Side-chain substitutions in a nanobody against 8-oxo-dGTP diphosphatase

A surface of alanine, glycine, proline, leucine and valine offers a binder few side chains to hydrogen-bond with, leaving mainly shape and exposed backbone to recognize. That was the problem posed by this site on a bacterial 8-oxo-dGTP diphosphatase, where two short helices and their neighboring loops formed a largely nonpolar patch.

Target sequence: MQPLIVTAAIIGRAGEILITRRPEGKRQGGLWEFPGGKLEGGESPAACLCREIREELDLAIRVDTLFDVVHHRYEWGAVLLLAYRCTPLSATIRNLQVAEHRWVPPEALAGFPFLAADLPLLVRLSQPPAHESSR

Starting nanobody sequence: QLQLVESGGGLVQPGGSLRLSCEASGFTFTDYHMGWYRQAPGKQRELVAFINKFGSTYYADSVKGRFTISRDNAKNTVYLQMNSLRPEDTAIYYCAAIYIKPGSINTYWGKGTPVTVSS

A model of the two together, with the target as the first chain:
């Protein structure tokens, strides 16, 4: 059938990226992820991200650019993950629907146990920008 | 084959110090990020300290200012200096080597070295 459309926010601040840990009582509890959620009827991916991040973290964001699209297969079905770079517009974060949050430099992301669907994003974020040439 | 061997754990009183070592073999050490993790009874394994292949470090909030991770690329060894130890630092400490390649992240674990902080 059609994959579930899920959004993820790559929220950057001062060279660090916001990650969140799933609550222990949820499926895959204790694992880390880039925050976001399922696309719901009629909303754009940007509207979805703004809604989900406010619900989960009480954080306002601006959705900037599409970073990546990840196809991931679970036993229950497939997910199409739409990941966007975002900028925080407010300073305070509350853990409303997450177990905890952290600001982590990209080079340290690989040290956290992530959801399988998020691993391709983490790999790409851990690499230097492809457009910048080194001499 | 890739191997990671931790050493330096033991019993120590609160306020004491320990230095953990993790010797690596079977791979090109300088291509790997390294980390120290810990797992206390009944808890999930957590990242304690991380050092990327270029030497940049990251620490869990609970250990900042007390623990220092370092690596010696000539000796294929990563260290964790643990100062001002507390009873809540009691755990099995694991060394991990992390390799990032296109499309995947592979993590390899040592067997662990126990640390007990108690009177």
């Amino acid at each position: 059938m059609q994959p579930l459309i899920v959004t993820a926010a790559i929220i950057g601040r001062a060279g660090e990226i916001l990650i969140t840990r799933r609550p222990e009582g949820k499926r895959q509890g204790g694992l880390w992820e880039f925050p976001g959620g399922k696309l719901e009827g009629g909303e754009s991916p940007a509207a979805c991200l703004c809604r989900e991040i406010r619900e989960e973290l009480d954080l306002a964001i601006r959705v900037d650019t599409l970073f990546d699209v990840v196809h991931h297969r679970y036993e229950w079905g497939a997910v199409l993950l739409l990941a966007y770079r975002c900028t925080p517009l407010s300073a305070t974060i509350r853990n409303l629907q997450v177990a905890e949050h952290r600001w982590v430099p990209p080079e340290a992301l690989a040290g956290f146990p992530f959801l399988a669907a998020d691993l391709p994003l983490l790999v790409r974020l851990s690499q230097p920008p492809a457009h910048e040439s080194s001499r | 084959q890739l191997q990671l061997v931790e050493s330096g754990g033991g019993l120590v009183q609160p306020g004491g110090s320990l230095r953990l070592s993790c010797e690596a073999s079977g791979f090109t050490f300088t291509d790997y990020h390294m980390g120290w993790y810990r797992q206390a009874p009944g808890k999930q394994r957590e990242l304690v300290a991380f050092i990327n292949k270029f030497g940049s470090t990251y620490y869990a909030d609970s250990v900042k200012g007390r623990f220092t991770i370092s690596r010696d690329n000539a000796k294929n060894t990563v260290y964790l200096q643990m100062n001002s130890l507390r009873p809540e630092d009691t755990a099995i400490y694991y060394c991990a080597a992390i390799y990032i390649k296109p499309g995947s992240i592979n993590t390899y674990w040592g067997k662990g070295t126990p640390v007990t902080v108690s009177s």

Residues are numbered sequentially along each chain, not by an antibody scheme. All structures and effects on binding were computed, and none was measured.

In the starting model, the nanobody's framework and second binding loop (CDR2) lay over the target stretch from Val104 to Phe112, while its third loop (CDR3) reached target Ala110, Leu122 and Val123. Each trial made one substitution in the working design, meaning the best nanobody up to that point.

1. Binder Ile98, a CDR3 residue resting against target Ala110, was changed to Gly. For this substitution, the predicted verdict on binding was strongly unfavorable, and Ile98 stayed. The variant could not be placed reliably on the target. Glycine has no side chain, so it probably removed nonpolar packing and loosened the base of the loop.

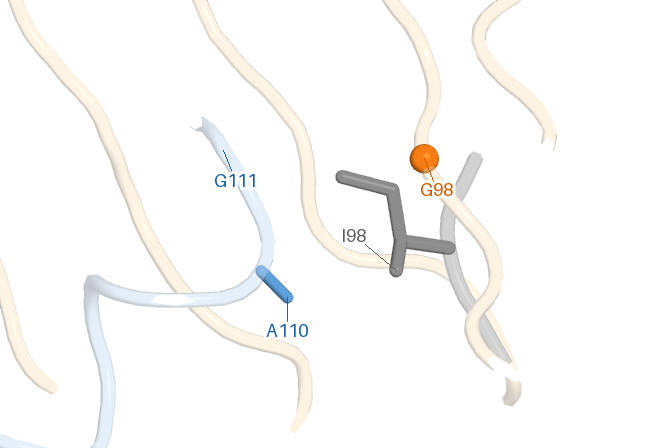
Binder Ile98 to Gly beside target Ala110 and Gly111, with the old side chain in gray, the new residue in orange and target residues in blue. Dashes in these pictures mark polar contacts in a single prediction; some don't hold up in repeat predictions, and the text doesn't count them.

2. Binder Tyr58 in CDR2, which lay against target Val104, Pro105, Ala108 and Phe112, was changed to Arg. Compared with the working design, the variant showed a large loss of predicted affinity and was set aside. No dependable binding arrangement emerged. A flexible, charged side chain was presumably a poor replacement for an aromatic ring on this nonpolar patch.

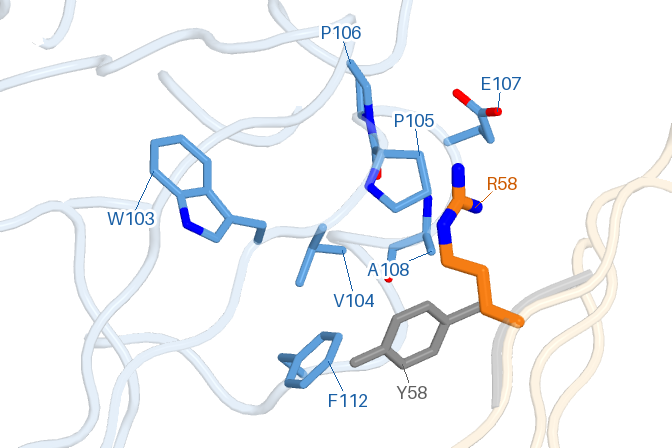
Binder Tyr58 to Arg, overlaid on the working design's pose, with target Val104, Pro105, Ala108 and Phe112.

3. Binder Lys101 in CDR3, which only grazed target Val123, was changed to Thr. In terms of predicted binding, this made the nanobody superior, and the variant became the working design. Thr101 had the same marginal contact, so the contacts did not explain the gain. A short, uncharged side chain may have suited the loop better beside a nonpolar helix.

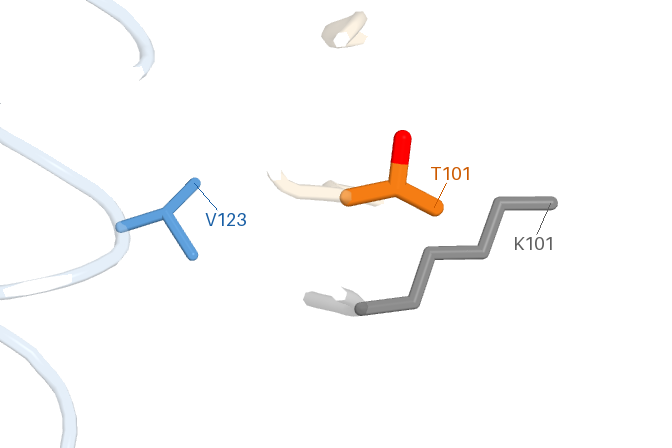
Binder Lys101 to Thr beside target Val123.

4. Binder Ile98, still against target Ala110, was changed to Ala. The computed verdict on binding was strongly unfavorable, and isoleucine was retained. Ala98 hardly reached Ala110, and contacts gained elsewhere, binder Asn52 with target Glu107 and binder Tyr58 with target Val104, did not compensate. Together with the glycine result, this suggested that position 98 needed bulk to meet so small a target side chain.

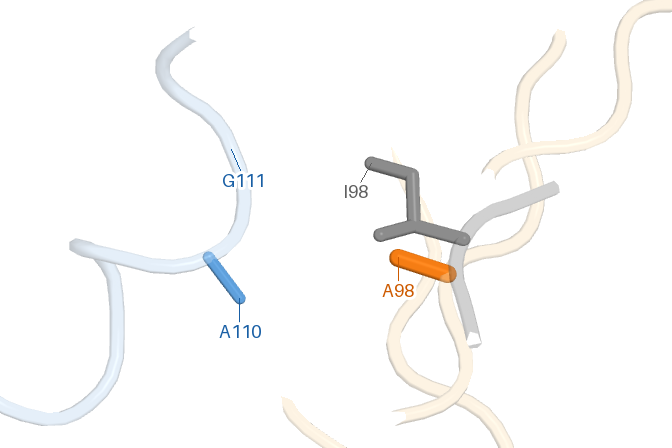
Binder Ile98 to Ala beside target Ala110 and Gly111.

5. Binder Ile100 in CDR3, which leaned on target Leu122 and Val123, was changed to Pro. Relative to the working design, predicted affinity fell sharply, and the substitution was dropped. The modelled complex was too uncertain to read contacts from. Proline restricts the backbone and has little reach, so it may have both bent the loop and withdrawn nonpolar surface from the helix.

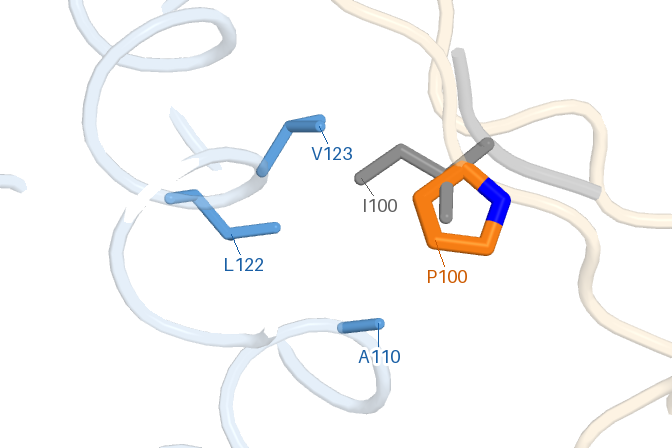
Binder Ile100 to Pro with target Ala110, Leu122 and Val123.

6. Binder Ile100, in contact with the same target Leu122 and Val123, was next changed to Leu. As a binder, the variant was predicted to surpass the working design, and Leu100 was carried forward alongside Thr101. It touched the same target residues. Leucine matches isoleucine in size but branches farther from the backbone, so the gain probably came from a better fit of shape against the helix.

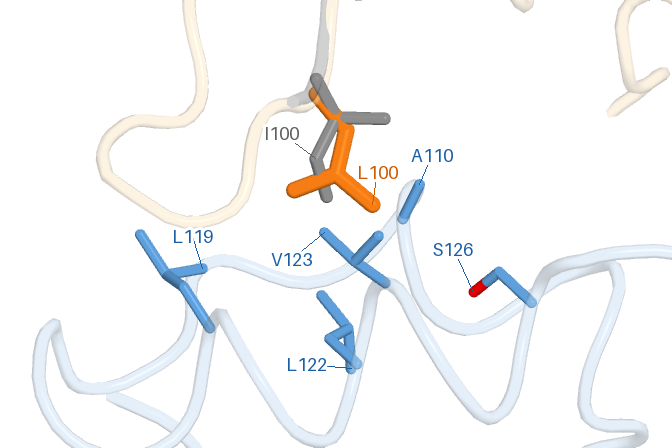
Binder Ile100 to Leu with target Ala110, Leu119, Leu122, Val123 and Ser126.

7. Binder Pro102 in CDR3, which sat against target Pro120 and Val123, was changed to Lys. Here the predicted verdict was neutral, and the working design kept proline. Lys102 preserved both contacts, perhaps by laying its hydrocarbon stem along the helix while its charged tip remained in water.

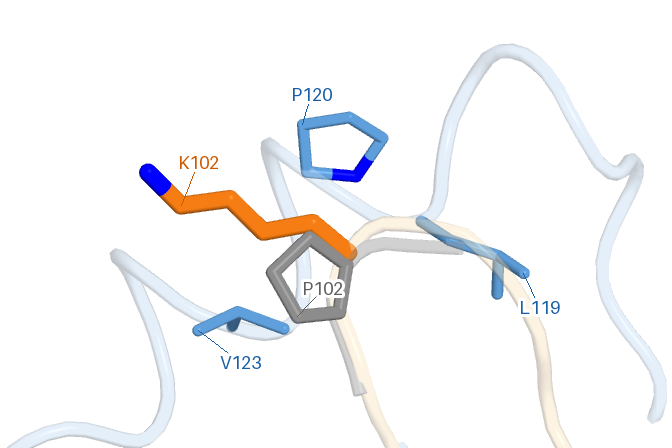
Binder Pro102 to Lys with target Leu119, Pro120 and Val123.

8. Binder Tyr58, whose side chain covered target Val104, Pro105, Ala108 and Phe112, was changed to Ala. Against the working design, the variant showed a large loss of computed affinity, so tyrosine stayed. The nanobody found no convincing position on the target. Since both alanine and arginine fared badly, the likeliest shared cause was loss of the ring.

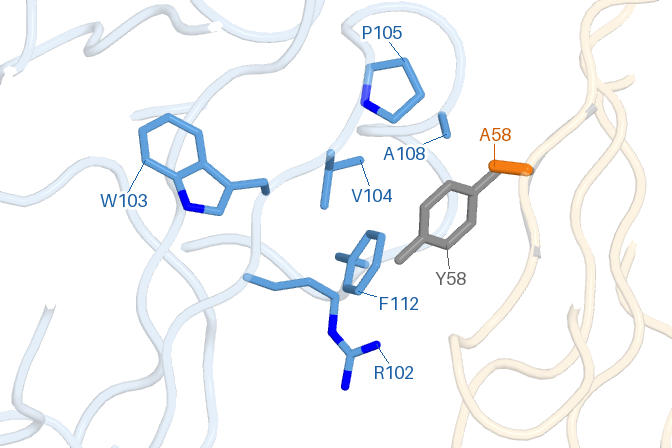
Binder Tyr58 to Ala, overlaid on the working design's pose, with target Val104, Pro105, Ala108 and Phe112.

9. Binder Pro102, next to target Pro120 and Val123, was changed to Met. For binding the target, this was predicted to leave the nanobody far inferior to the working design, and it was not kept. There was no trustworthy complex to explain the result. Lysine had been tolerated, so neither added length nor loss of proline's rigidity was a sufficient reason.

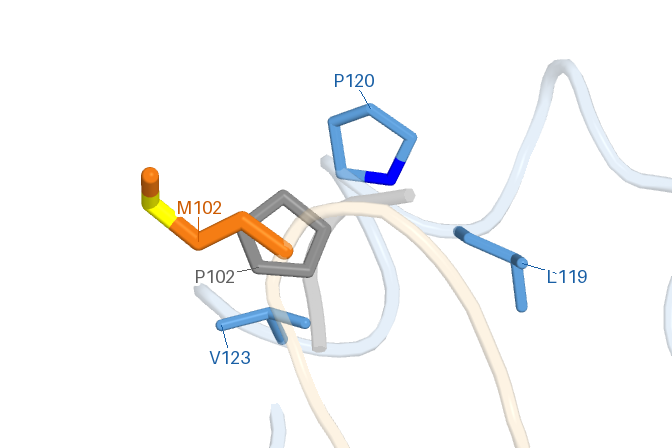
Binder Pro102 to Met, overlaid on the working design's pose, with target Leu119, Pro120 and Val123.

10. Binder Thr107, a CDR3 residue with no consistent target contact, was changed to Val. The modelled verdict on binding was unfavorable, and threonine remained. Val107 made no lasting contact either, so any cause was probably indirect. Valine has a methyl group where threonine has a hydroxyl, and that hydroxyl may have helped the loop hold its shape.

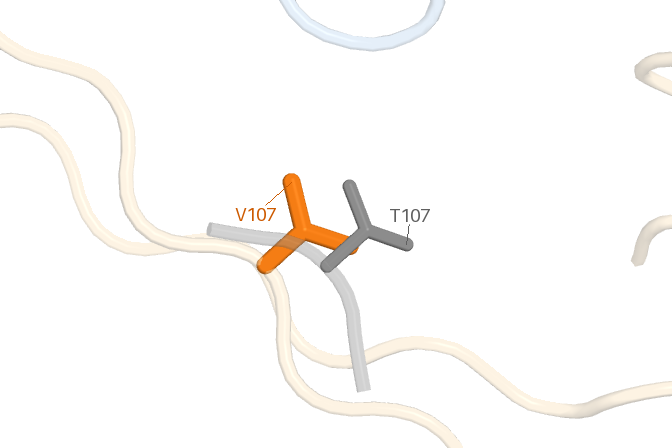
Binder Thr107 to Val, with no target residue near enough to draw.

11. Binder Ile105 in CDR3, which by then touched target Ala110 and Leu119, was changed to Met. In comparison with the working design, the variant showed a gain in predicted affinity and replaced it. Met105 kept both partners, while in CDR2 binder Asn52 gained a hydrogen bond to the backbone of target Glu107. The flexible, unbranched methionine may have settled more easily between the helices, letting the nanobody seat itself a little differently.

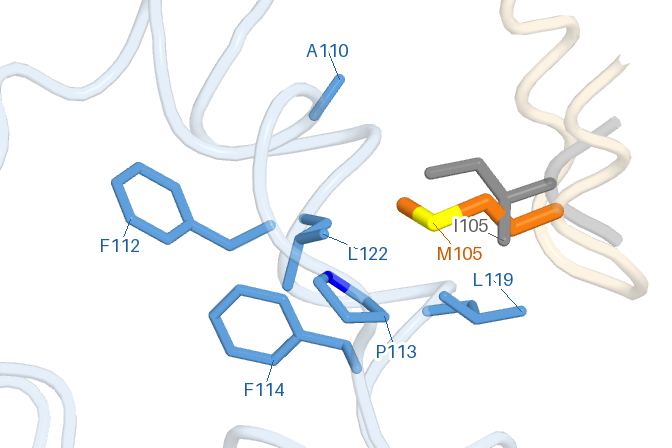
Binder Ile105 to Met with target Ala110, Phe112, Pro113, Phe114, Leu119 and Leu122.

12. Binder Gly103 in CDR3, which just brushed target Leu119, was changed to Ser. In predicted binding, the variant was far inferior to the working design, and glycine was kept. Its placement on the target was unresolved, and the faint original contact offered no explanation for so large an effect.

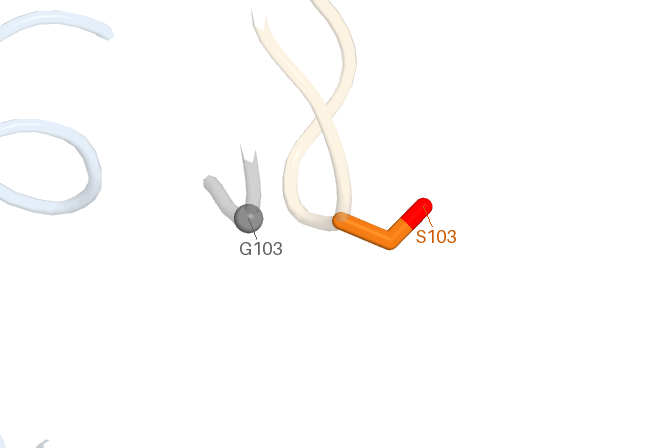
Binder Gly103 to Ser, overlaid on the working design's pose, with no target residue near enough to draw.

13. Binder Tyr58, then resting on target Pro105, Ala108 and Phe112, was changed to His. The computed verdict on binding was neutral, so tyrosine stayed. His58 held on to Pro105 and Ala108 but no longer reached Phe112. Set beside arginine and alanine, this suggested that a flat aromatic ring mattered more than tyrosine's full size or its hydroxyl.

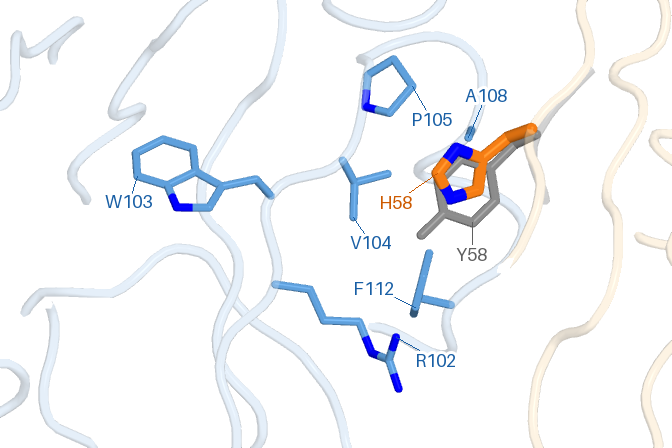
Binder Tyr58 to His with target Val104, Pro105, Ala108 and Phe112.

14. Binder Gly103, at the edge of contact with target Leu119, was changed to Met. Compared with the working design, the variant showed essentially no change in predicted affinity and was not adopted. Met103 likewise only skimmed Leu119. Its tolerance argued against a simple lack of room or a strict need for glycine, leaving the serine result unexplained.

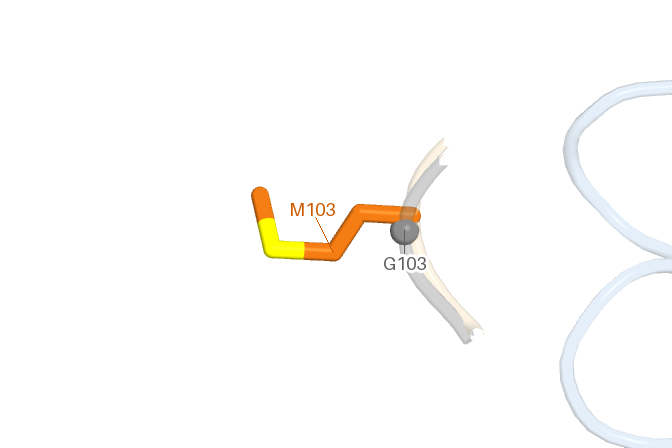
Binder Gly103 to Met, with no target residue near enough to draw.

15. Binder Asn52 in CDR2, hydrogen-bonded to the backbone of target Glu107, was changed to Val. As a binder, the variant was expected to be inferior to the working design, and asparagine stayed. Val52 still touched Glu107, but its side chain could not form the hydrogen bond. Binder His33 also lost contact with target Ala110, as did binder Ser56 with target Glu107, suggesting that the bond had helped to position neighboring residues.

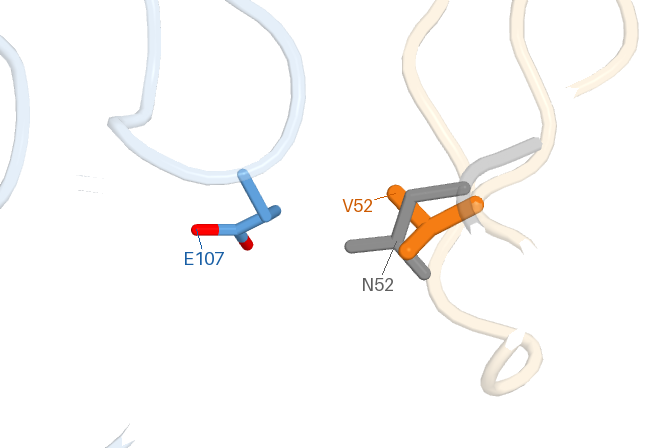
Binder Asn52 to Val beside target Glu107.

The best design overall carried Lys101 to Thr, Ile100 to Leu and Ile105 to Met. It was predicted to bind far better than the starting nanobody, and its interface was modelled with confidence.

Final nanobody sequence: QLQLVESGGGLVQPGGSLRLSCEASGFTFTDYHMGWYRQAPGKQRELVAFINKFGSTYYADSVKGRFTISRDNAKNTVYLQMNSLRPEDTAIYYCAAIYLTPGSMNTYWGKGTPVTVSS

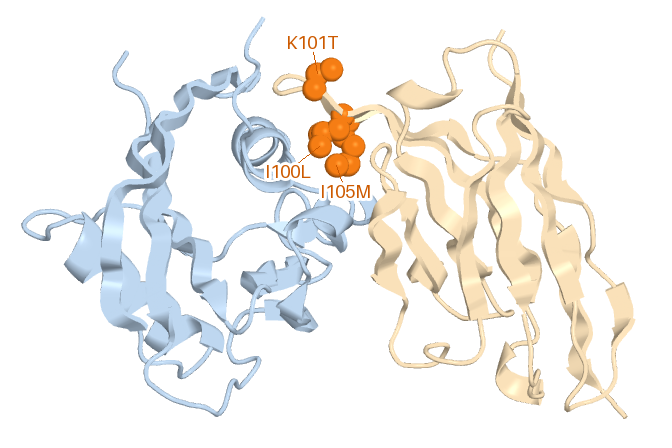
The whole final complex, with the target in pale blue, the binder in pale orange and the side chains that differ from the start as orange spheres.

Against this target, the predictions favored well-shaped nonpolar side chains in CDR3: a bulky Ile98 near target Ala110, Leu100 against target Leu119, Leu122 and Val123, and a flexible Met105 bridging target Ala110 and Leu119. They preferred threonine to lysine at binder position 101 and accepted proline or lysine at 102. In CDR2 they favored an aromatic ring at 58, either tyrosine or histidine, over target Pro105 and Ala108, and asparagine at 52 to bond with the target backbone.

Other contacts persisted without being tested. Binder Leu47 and Phe50 lay around target Gly111, binder Tyr37 hydrogen-bonded to that glycine's backbone, and binder Gln44 bonded to target Glu24.

The binder substitutions that the predictions disfavored were glycine or alanine at 98, arginine or alanine at 58, proline at 100, methionine at 102, serine at 103, and valine at 52 or 107. Even on this largely nonpolar site, they appeared to reward fit and a preserved hydrogen bond to the backbone more than added hydrophobicity.